# An antibody Fv against a DUF3887 protein from Aquimarina

The target is a DUF3887 domain-containing protein from the bacterium Aquimarina, and the sequence used may represent just one domain.

Target: MKKIIYFSLFFCFHIGVSQTDVDYESTMKTIIDSYNANDAQKIFDQFSGDLQTAFNLDKVKEFITKNMDSQGKFSEFDLMDQDEGYRYLVQSDSDSVILVIQLSADLKLTKFLLE

The binder is an antibody Fv, numbered sequentially along each chain.

Starting design: VH: EVQLVESGGSVVQPGRALRLSCAASGITISDYYMYWVRQAPGKGLEWLGVINRDGSKTYYADSVKGRFTISRDNSKNTLYLQMNSLRIEDTAVYYCAKDYYDGGRIYFAMDVWGQGTTVTVSS VL: QSVLTQPRSVSGSPGQSVTISCTGTSSDGGRFLGFSWYQQHPGKAPKFMIYDGNKRPSGVPDRFSGSKSGNTASLIISGLQAEDEADYYCSSFNLKMILVFGGGTQLTVL

Modelled complex:
């Protein structure tokens, strides 16, 4: 937990860091930490109202259980591109996955998709 | 100026072990994925593996998986390659390389290379 | 299994252009997520020339360019000069964090 906080502060000191980049990185850290802690509610709370309707809390619980079984914990993530949402390469205990997210202006997730 | 300097290459017999080092200067390697690549005499480049920034994840080419281990000591700004059960076909120049990271995206491209260190496996 | 295939050799005269191809094939249908190119003179370490298919690092002459289409990447060298005579390698990676080099292309400037 403290290492993630220090990484965020370090990133903020780099020249050229935008508020959008900081917001996406912060959201990704919250998702990863909440997934690793089996905290479906905290992930669900990041969703926009429309996404909460389409992807309810029970589906978030199932997402965590299924992916924890197949992938283990998530760790380091890196942005690969922004073509159709922000596509992140996420390292896991067993392999890696691509998580695609999109944020609204009020910093709620409007897209949450594991490719 | 960013520099990577490999060391530890020598002549060894088959079945022996050898540890290579890659000392970095001009950068803080904890910010980067790091690579090992080799090139046998008269042959092309062969990727051996990659290690992530904190060293918690490593990935290897099938040719060396189970025999070679990549590690890093970020406090010493140094990358390592432990080579066990060496074979004659492991004879090569061994390079370390730094991942190119522009602060926004990752490309898994090797922008800075060391000069190489030579490992010769012969009986 | 992922393989990058390059021509064994290409040649051109000073001032001309050459294209070196790099075609990815994978037995499991895996994707090639990005292409990079490296130049290697005899006895020297490889030099970083192109990344992400078509982007040129600082310090690389603009007569070196790249393109990609599907699983094929190309290195284009225009205005050939004698010092361009070298071996050229493409590289790519996949979702399982496995990187691969092509077999290399020997460029001769005649």
């Amino acid at each position: 937990m403290k290492k993630i906080i220090y990484f965020s502060l370090f990133f903020c000191f780099h020249i050229g860091v935008s508020q959008t980049d900081v917001d996406y990185e912060s959201t990704m850290k919250t998702i990863i930490d909440s997934y690793n802690a089996n905290d479906a509610q905290k992930i669900f709370d990041q969703f926009s109202g429309d996404l909460q309707t389409a992807f309810n809390l029970d589906k978030v619980k199932e997402f965590i259980t299924k992916n924890m079984d197949s992938q283990g914990k998530f760790s380091e993530f890196d942005l690969m591109d922004q073509d159709e949402g922000y596509r992140y390469l996420v390292q896991s205990d067993s392999d890696s996955v691509i998580l695609v997210i999109q944020l609204s202006a009020d910093l709620k997730l409007t897209k949450f998709l594991l490719e | 100026e960013v520099q990577l300097v490999e060391s530890g290459g020598s002549v060894v017999q088959p079945g022996r072990a050898l540890r290579l080092s890659c000392a970095a200067s001009g950068i803080t390697i904890s910010d980067y994925y790091m690579y090992w690549v080799r090139q046998a005499p008269g042959k092309g480049l062969e990727w051996l593996g990659v290690i992530n920034r904190d060293g918690s994840k490593t990935y290897y080419a099938d040719s060396v998986k189970g025999r070679f281990t990549i590690s890093r000591d970020n406090s010493k700004n140094t990358l390592y390659l432990q080579m066990n059960s060496l074979r004659i076909e492991d004879t090569a120049v061994y390079y370390c390389a730094k991942d190119y990271y522009d602060g926004g995206r990752i490309y898994f491209a090797m922008d800075v290379w060391g000069q190489g260190t030579t490992v010769t496996v012969s009986s | 299994q992922s393989v990058l295939t390059q021509p064994r050799s290409v040649s051109g005269s000073p001032g001309q252009s050459v294209t070196i191809s790099c075609t990815g094939t994978s037995s499991d249908g895996g994707r090639f997520l990005g292409f990079s190119w490296y130049q290697q003179h005899p006895g020297k370490a490889p030099k970083f020339m192109i990344y992400d298919g078509n982007k040129r690092p600082s310090g690389v002459p603009d007569r070196f360019s790249g393109s990609k289409s599907g699983n094929t990447a190309s290195l284009i060298i225009s205005g050939l000069q004698a010092e361009d005579e070298a071996d050229y390698y493409c590289s790519s990676f996949n979702l399982k964090m496995i990187l691969v080099f092509g077999g290399g292309t020997q460029l001769t400037v005649l």

The site consists mostly of strands, spanning the target's Ser75 to Asp81 and parts of Leu89 to Ile98. It offers acidic Glu76 and Asp78, polar Gln91, and hydrophobic Leu79, Met80, Leu89 and Ile98. All structures and outcomes here are computed, and no binding has been measured.

## Heavy-chain I106Y

Compared with the starting design, I106Y is predicted to bind far more weakly. Heavy-chain Ile106, in CDR-H3, rests against the target's Asp78 and pairs backbone to backbone with Leu79. The tyrosine variant cannot be placed reliably on the target, perhaps because the ring is too bulky here. Isoleucine stays.

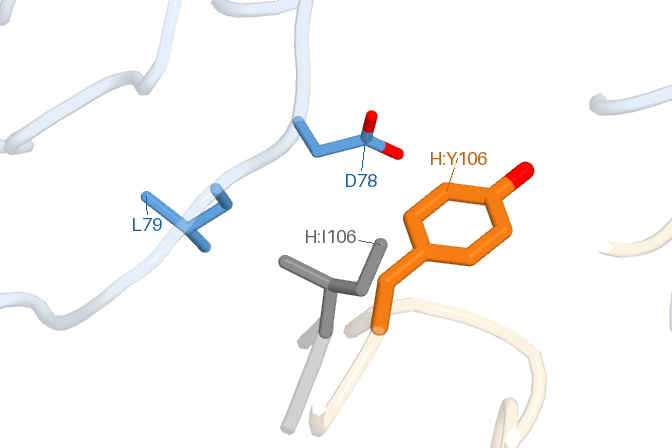
Heavy-chain I106Y overlaid on the earlier pose near Asp78 and Leu79, with the old side chain gray, the new one orange and target residues blue. Dashes in these pictures mark polar contacts in a single prediction; the text goes by what most predictions agree on, which may be fewer bonds.

## Heavy-chain R53K and K57T

Under R53K and K57T, both in CDR-H2, predicted binding is worse. Heavy-chain Arg53 forms salt bridges with the target's Glu76 and Asp78, whereas lysine bridges only to Asp78. Heavy-chain Lys57 hydrogen-bonds to the target's backbone at Ser92 and Asp93, while threonine merely grazes Gln91 and Ser92. Either loss could be responsible, and neither change is kept.

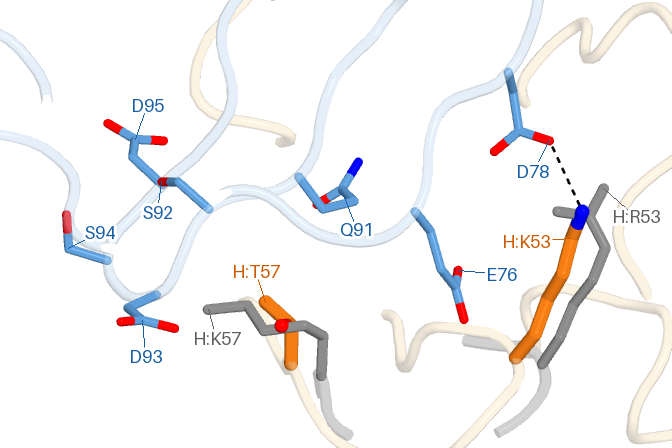
Heavy-chain R53K and K57T beside the target's Glu76, Asp78 and Gln91 to Asp95.

## Heavy-chain N52D and light-chain L95E

The N52D and L95E variant is predicted to bind less avidly than the starting design. In CDR-H2, heavy-chain Asn52 hydrogen-bonds to the target's Glu76; aspartate instead puts a like charge beside it. In CDR-L3, light-chain Glu95 retains leucine's contacts with the target's Ser96 and Ile98, but brings charge to a hydrophobic neighbor. Both could be costly, and the pair is dropped.

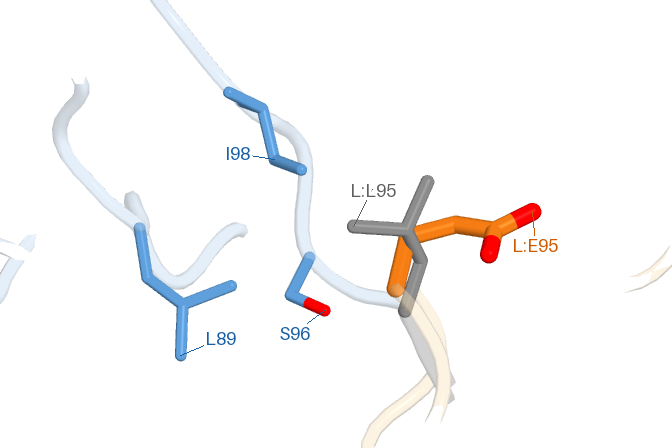
Light-chain L95E with the target's Leu89, Ser96 and Ile98.

## Heavy-chain K57N

Against the starting design, K57N is predicted to be stronger. Like lysine, heavy-chain Asn57 hydrogen-bonds to the target's Ser92 backbone, but it trades the backbone of Asp93 for that of Asp95 and also lies against Gln91. A short amide seems to fit this turn better than a long, flexible amine. This becomes the best design so far.

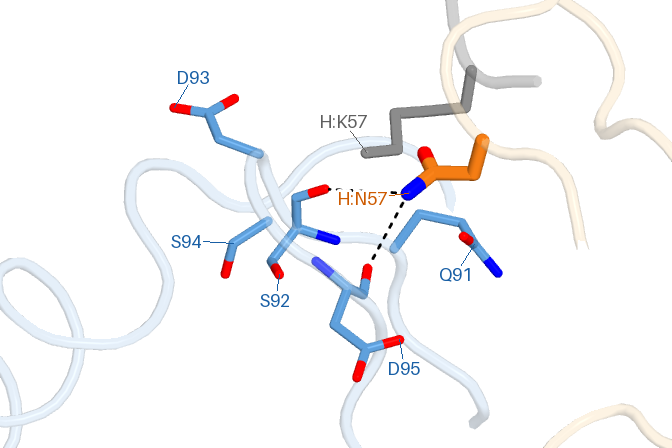
Heavy-chain K57N alongside the target's Gln91 to Asp95.

## Light-chain L33I

With L33I, modelled binding is worse than for the best design so far. Light-chain residue 33, in CDR-L1, only brushes the target's Met80 as either isomer, and heavy-chain Tyr101 even gains a hydrogen bond to the target's Asp78. The contacts do not explain the decline. Leucine stays.

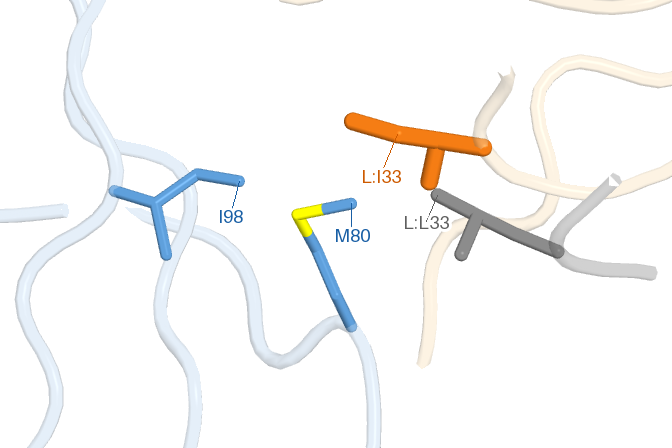
Light-chain L33I near the target's Met80 and Ile98.

## Heavy-chain R53I

The R53I variant is expected to bind far less avidly than the best design so far. Isoleucine cannot reproduce the salt bridges from heavy-chain Arg53 to the target's Glu76 and Asp78, and no dependable binding geometry emerges. This suggests that the charge pairing anchors the complex, and arginine is retained.

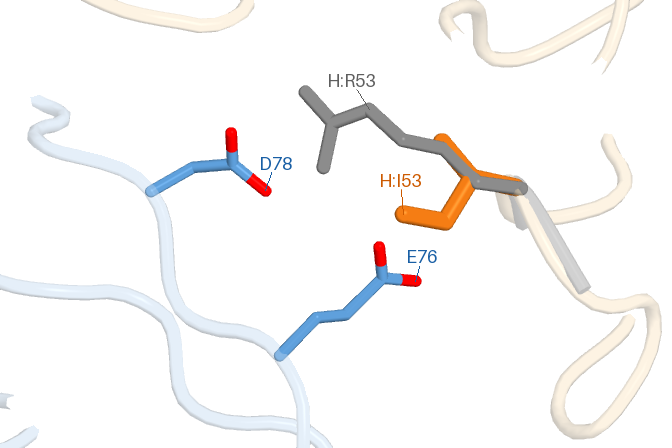
Heavy-chain R53I overlaid on the earlier pose at the target's Glu76 and Asp78.

## Heavy-chain R105F and light-chain L99R

R105F with L99R is predicted to be about equivalent to the best design so far. In CDR-H3, heavy-chain Arg105 leans on the target's Leu79, while phenylalanine spreads from Leu79 to Gln82. Light-chain residue 99, in CDR-L3, makes no lasting contact in either form. Heavy-chain Asn57 loses its packing against the target's Gln91, so gains and losses may cancel. The pair is not adopted.

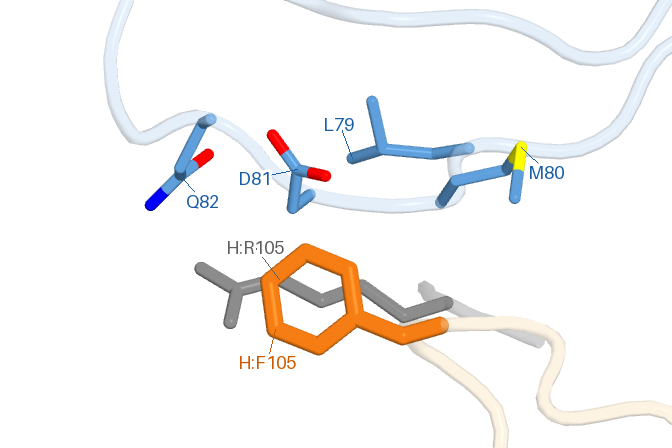
Heavy-chain R105F along the target's Leu79, Met80, Asp81 and Gln82.

## Heavy-chain Y59T

Under Y59T, predicted binding is essentially unaffected. Heavy-chain Tyr59, in CDR-H2, hydrogen-bonds to the target's Gln91, which threonine does not reach. Heavy-chain Asn52 switches its hydrogen bond from Glu76 to Gln91, and this and other rearrangements may compensate. With no clear gain, tyrosine remains.

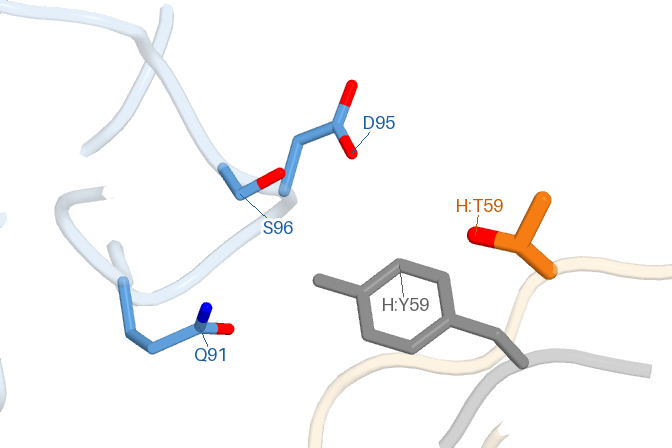
Heavy-chain Y59T near the target's Gln91, Asp95 and Ser96.

## Heavy-chain N57Y

The N57Y variant is expected to bind less avidly than the best design so far. Heavy-chain Tyr57 touches the target's Gln91 and Asp95 but gives up asparagine's hydrogen bonds to the backbone, and heavy-chain Tyr59 loses its bond to Gln91. Bulk appears to be a poor substitute for polar contacts here. Asparagine stays.

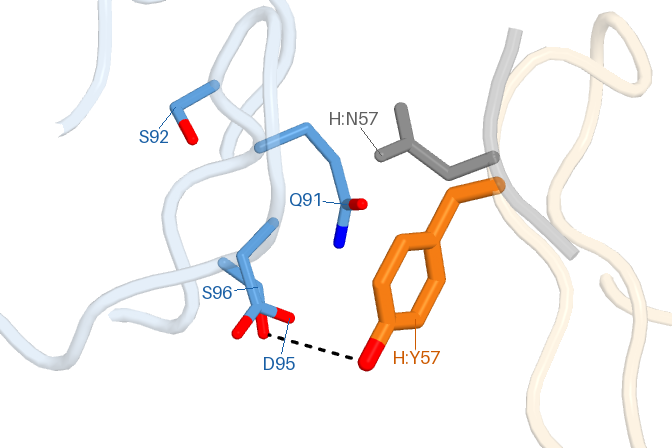
Heavy-chain N57Y with the target's Gln91, Ser92, Asp95 and Ser96.

## Heavy-chain R53T

Relative to the best design so far, R53T is predicted to be far weaker. As with isoleucine, the complex has no trustworthy pose. Threonine is polar but short and neutral, so it presumably cannot replace heavy-chain Arg53 between the target's Glu76 and Asp78. The change is discarded.

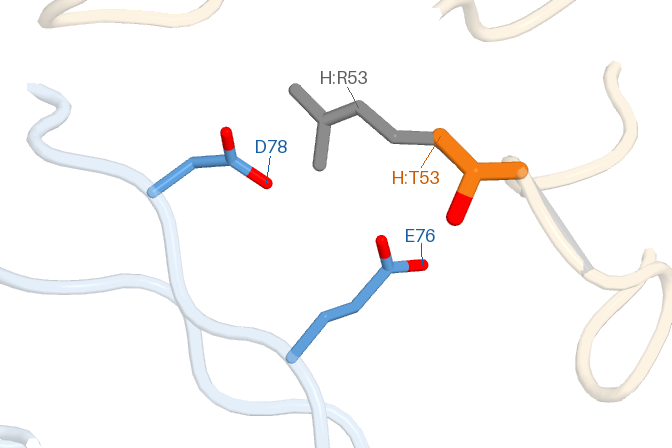
Heavy-chain R53T overlaid on the earlier pose beside the target's Glu76 and Asp78.

## Heavy-chain N52T and D102L

With N52T and D102L, computed binding is better. Heavy-chain Thr52 exchanges asparagine's hydrogen bond to the target's Glu76 for packing against Gln91. Heavy-chain Asp54 now contacts Glu76, and heavy-chain Tyr33 shifts from Glu76 to Leu89. Heavy-chain residue 102, in CDR-H3, stays out of steady contact, though removing its negative charge may help near an acidic site. Credit cannot be divided, and both changes enter the best design so far.

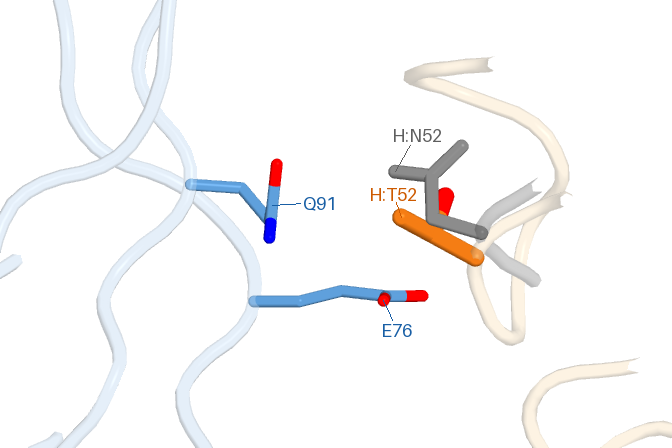
Heavy-chain N52T near the target's Glu76 and Gln91.

## Heavy-chain D54S

The D54S variant is expected to bind more avidly than the best design so far. Heavy-chain Asp54, in CDR-H2, hydrogen-bonds through its backbone to the target's Glu76 but also holds a like charge close by. Serine keeps the backbone bond and adds one from its hydroxyl, while heavy-chain Thr52 and Ser56 also gain bonds to Glu76. Relieving the repulsion probably lets the loop gather around the carboxylate. The change is carried forward.

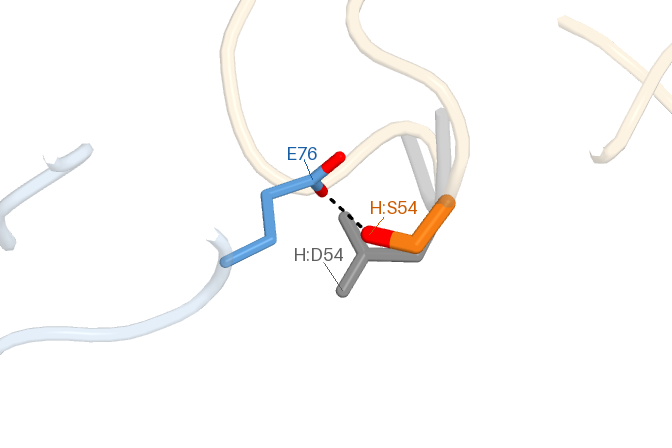
Heavy-chain D54S next to the target's Glu76.

## Heavy-chain F108W

Set against the best design so far, F108W is weaker in the prediction. Heavy-chain Phe108, in CDR-H3, lies against the target's Met80 and Leu89, whereas tryptophan keeps only Leu89. The larger ring seems to match this hydrophobic patch less well, and phenylalanine is retained.

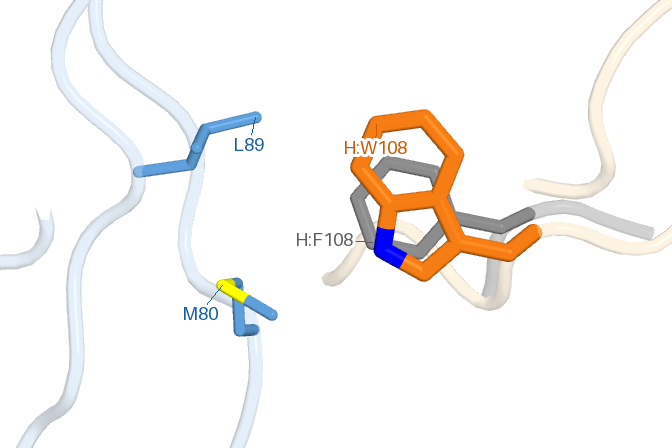
Heavy-chain F108W with the target's Met80 and Leu89.

## Heavy-chain I106W

Under I106W, predicted binding is far worse. Heavy-chain Trp106 preserves the backbone pairing with the target's Leu79 and adds a hydrogen bond to Asp78, but loses isoleucine's contact with Met80. Heavy-chain Thr52 and Arg53 lose their hydrogen bond and salt bridge, respectively, to Glu76, and heavy-chain Tyr33 its bond to Gln91. A large ring here apparently disturbs the wider interface, so isoleucine stays.

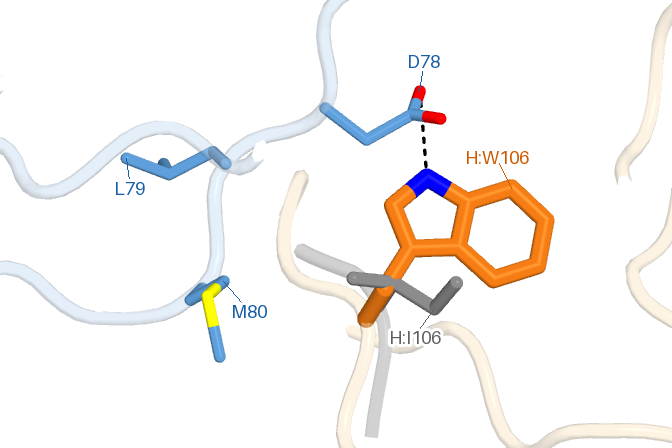
Heavy-chain I106W by the target's Asp78, Leu79 and Met80.

## Heavy-chain R53E and Y101R

The R53E and Y101R variant is predicted to bind less avidly than the best design so far. Heavy-chain Glu53 keeps a backbone hydrogen bond to the target's Glu76, but like charges replace the salt bridges to Glu76 and Asp78. In CDR-H3, heavy-chain Arg101 turns tyrosine's hydrogen bond to Asp78 into a salt bridge. That may be why the decline is milder than with R53I or R53T, although no variant tests Y101R alone. Neither change is kept.

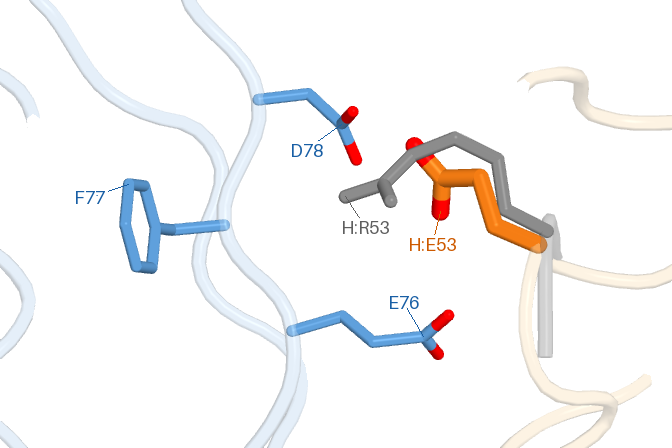
Heavy-chain R53E facing the target's Glu76, Phe77 and Asp78.

## The final design

The best design overall carries heavy-chain N52T, D54S, K57N and D102L. Its interface is modelled with confidence, and it is predicted to bind far better than the starting design.

Final design: VH: EVQLVESGGSVVQPGRALRLSCAASGITISDYYMYWVRQAPGKGLEWLGVITRSGSNTYYADSVKGRFTISRDNSKNTLYLQMNSLRIEDTAVYYCAKDYYLGGRIYFAMDVWGQGTTVTVSS VL: QSVLTQPRSVSGSPGQSVTISCTGTSSDGGRFLGFSWYQQHPGKAPKFMIYDGNKRPSGVPDRFSGSKSGNTASLIISGLQAEDEADYYCSSFNLKMILVFGGGTQLTVL

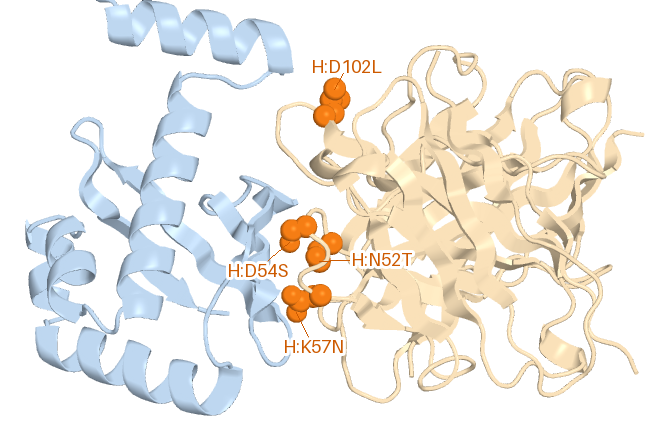
The final complex, with the target pale blue, the binder pale orange and side chains that differ from the start as orange spheres.

## What this target wants from a binder

At the target's Glu76 and Asp78, the predictions favor arginine at heavy-chain position 53, with small neutral hydrogen-bond donors nearby, such as heavy-chain Thr52, Ser54 and Ser56. Heavy-chain Tyr33 and Tyr101 also hydrogen-bond to Asp78. Acidic side chains close to these carboxylates are best avoided, as are short neutral replacements for the arginine.

Along the target's Leu79, Met80 and Leu89, the models prefer moderate hydrophobic bulk: isoleucine rather than a large ring at heavy-chain 106, and phenylalanine rather than tryptophan at heavy-chain 108. Near the target's Gln91 and Ser92, they favor asparagine at heavy-chain 57 over lysine or tyrosine. Heavy-chain positions 59 and 105 appear more tolerant, although the latter was changed only as part of a pair.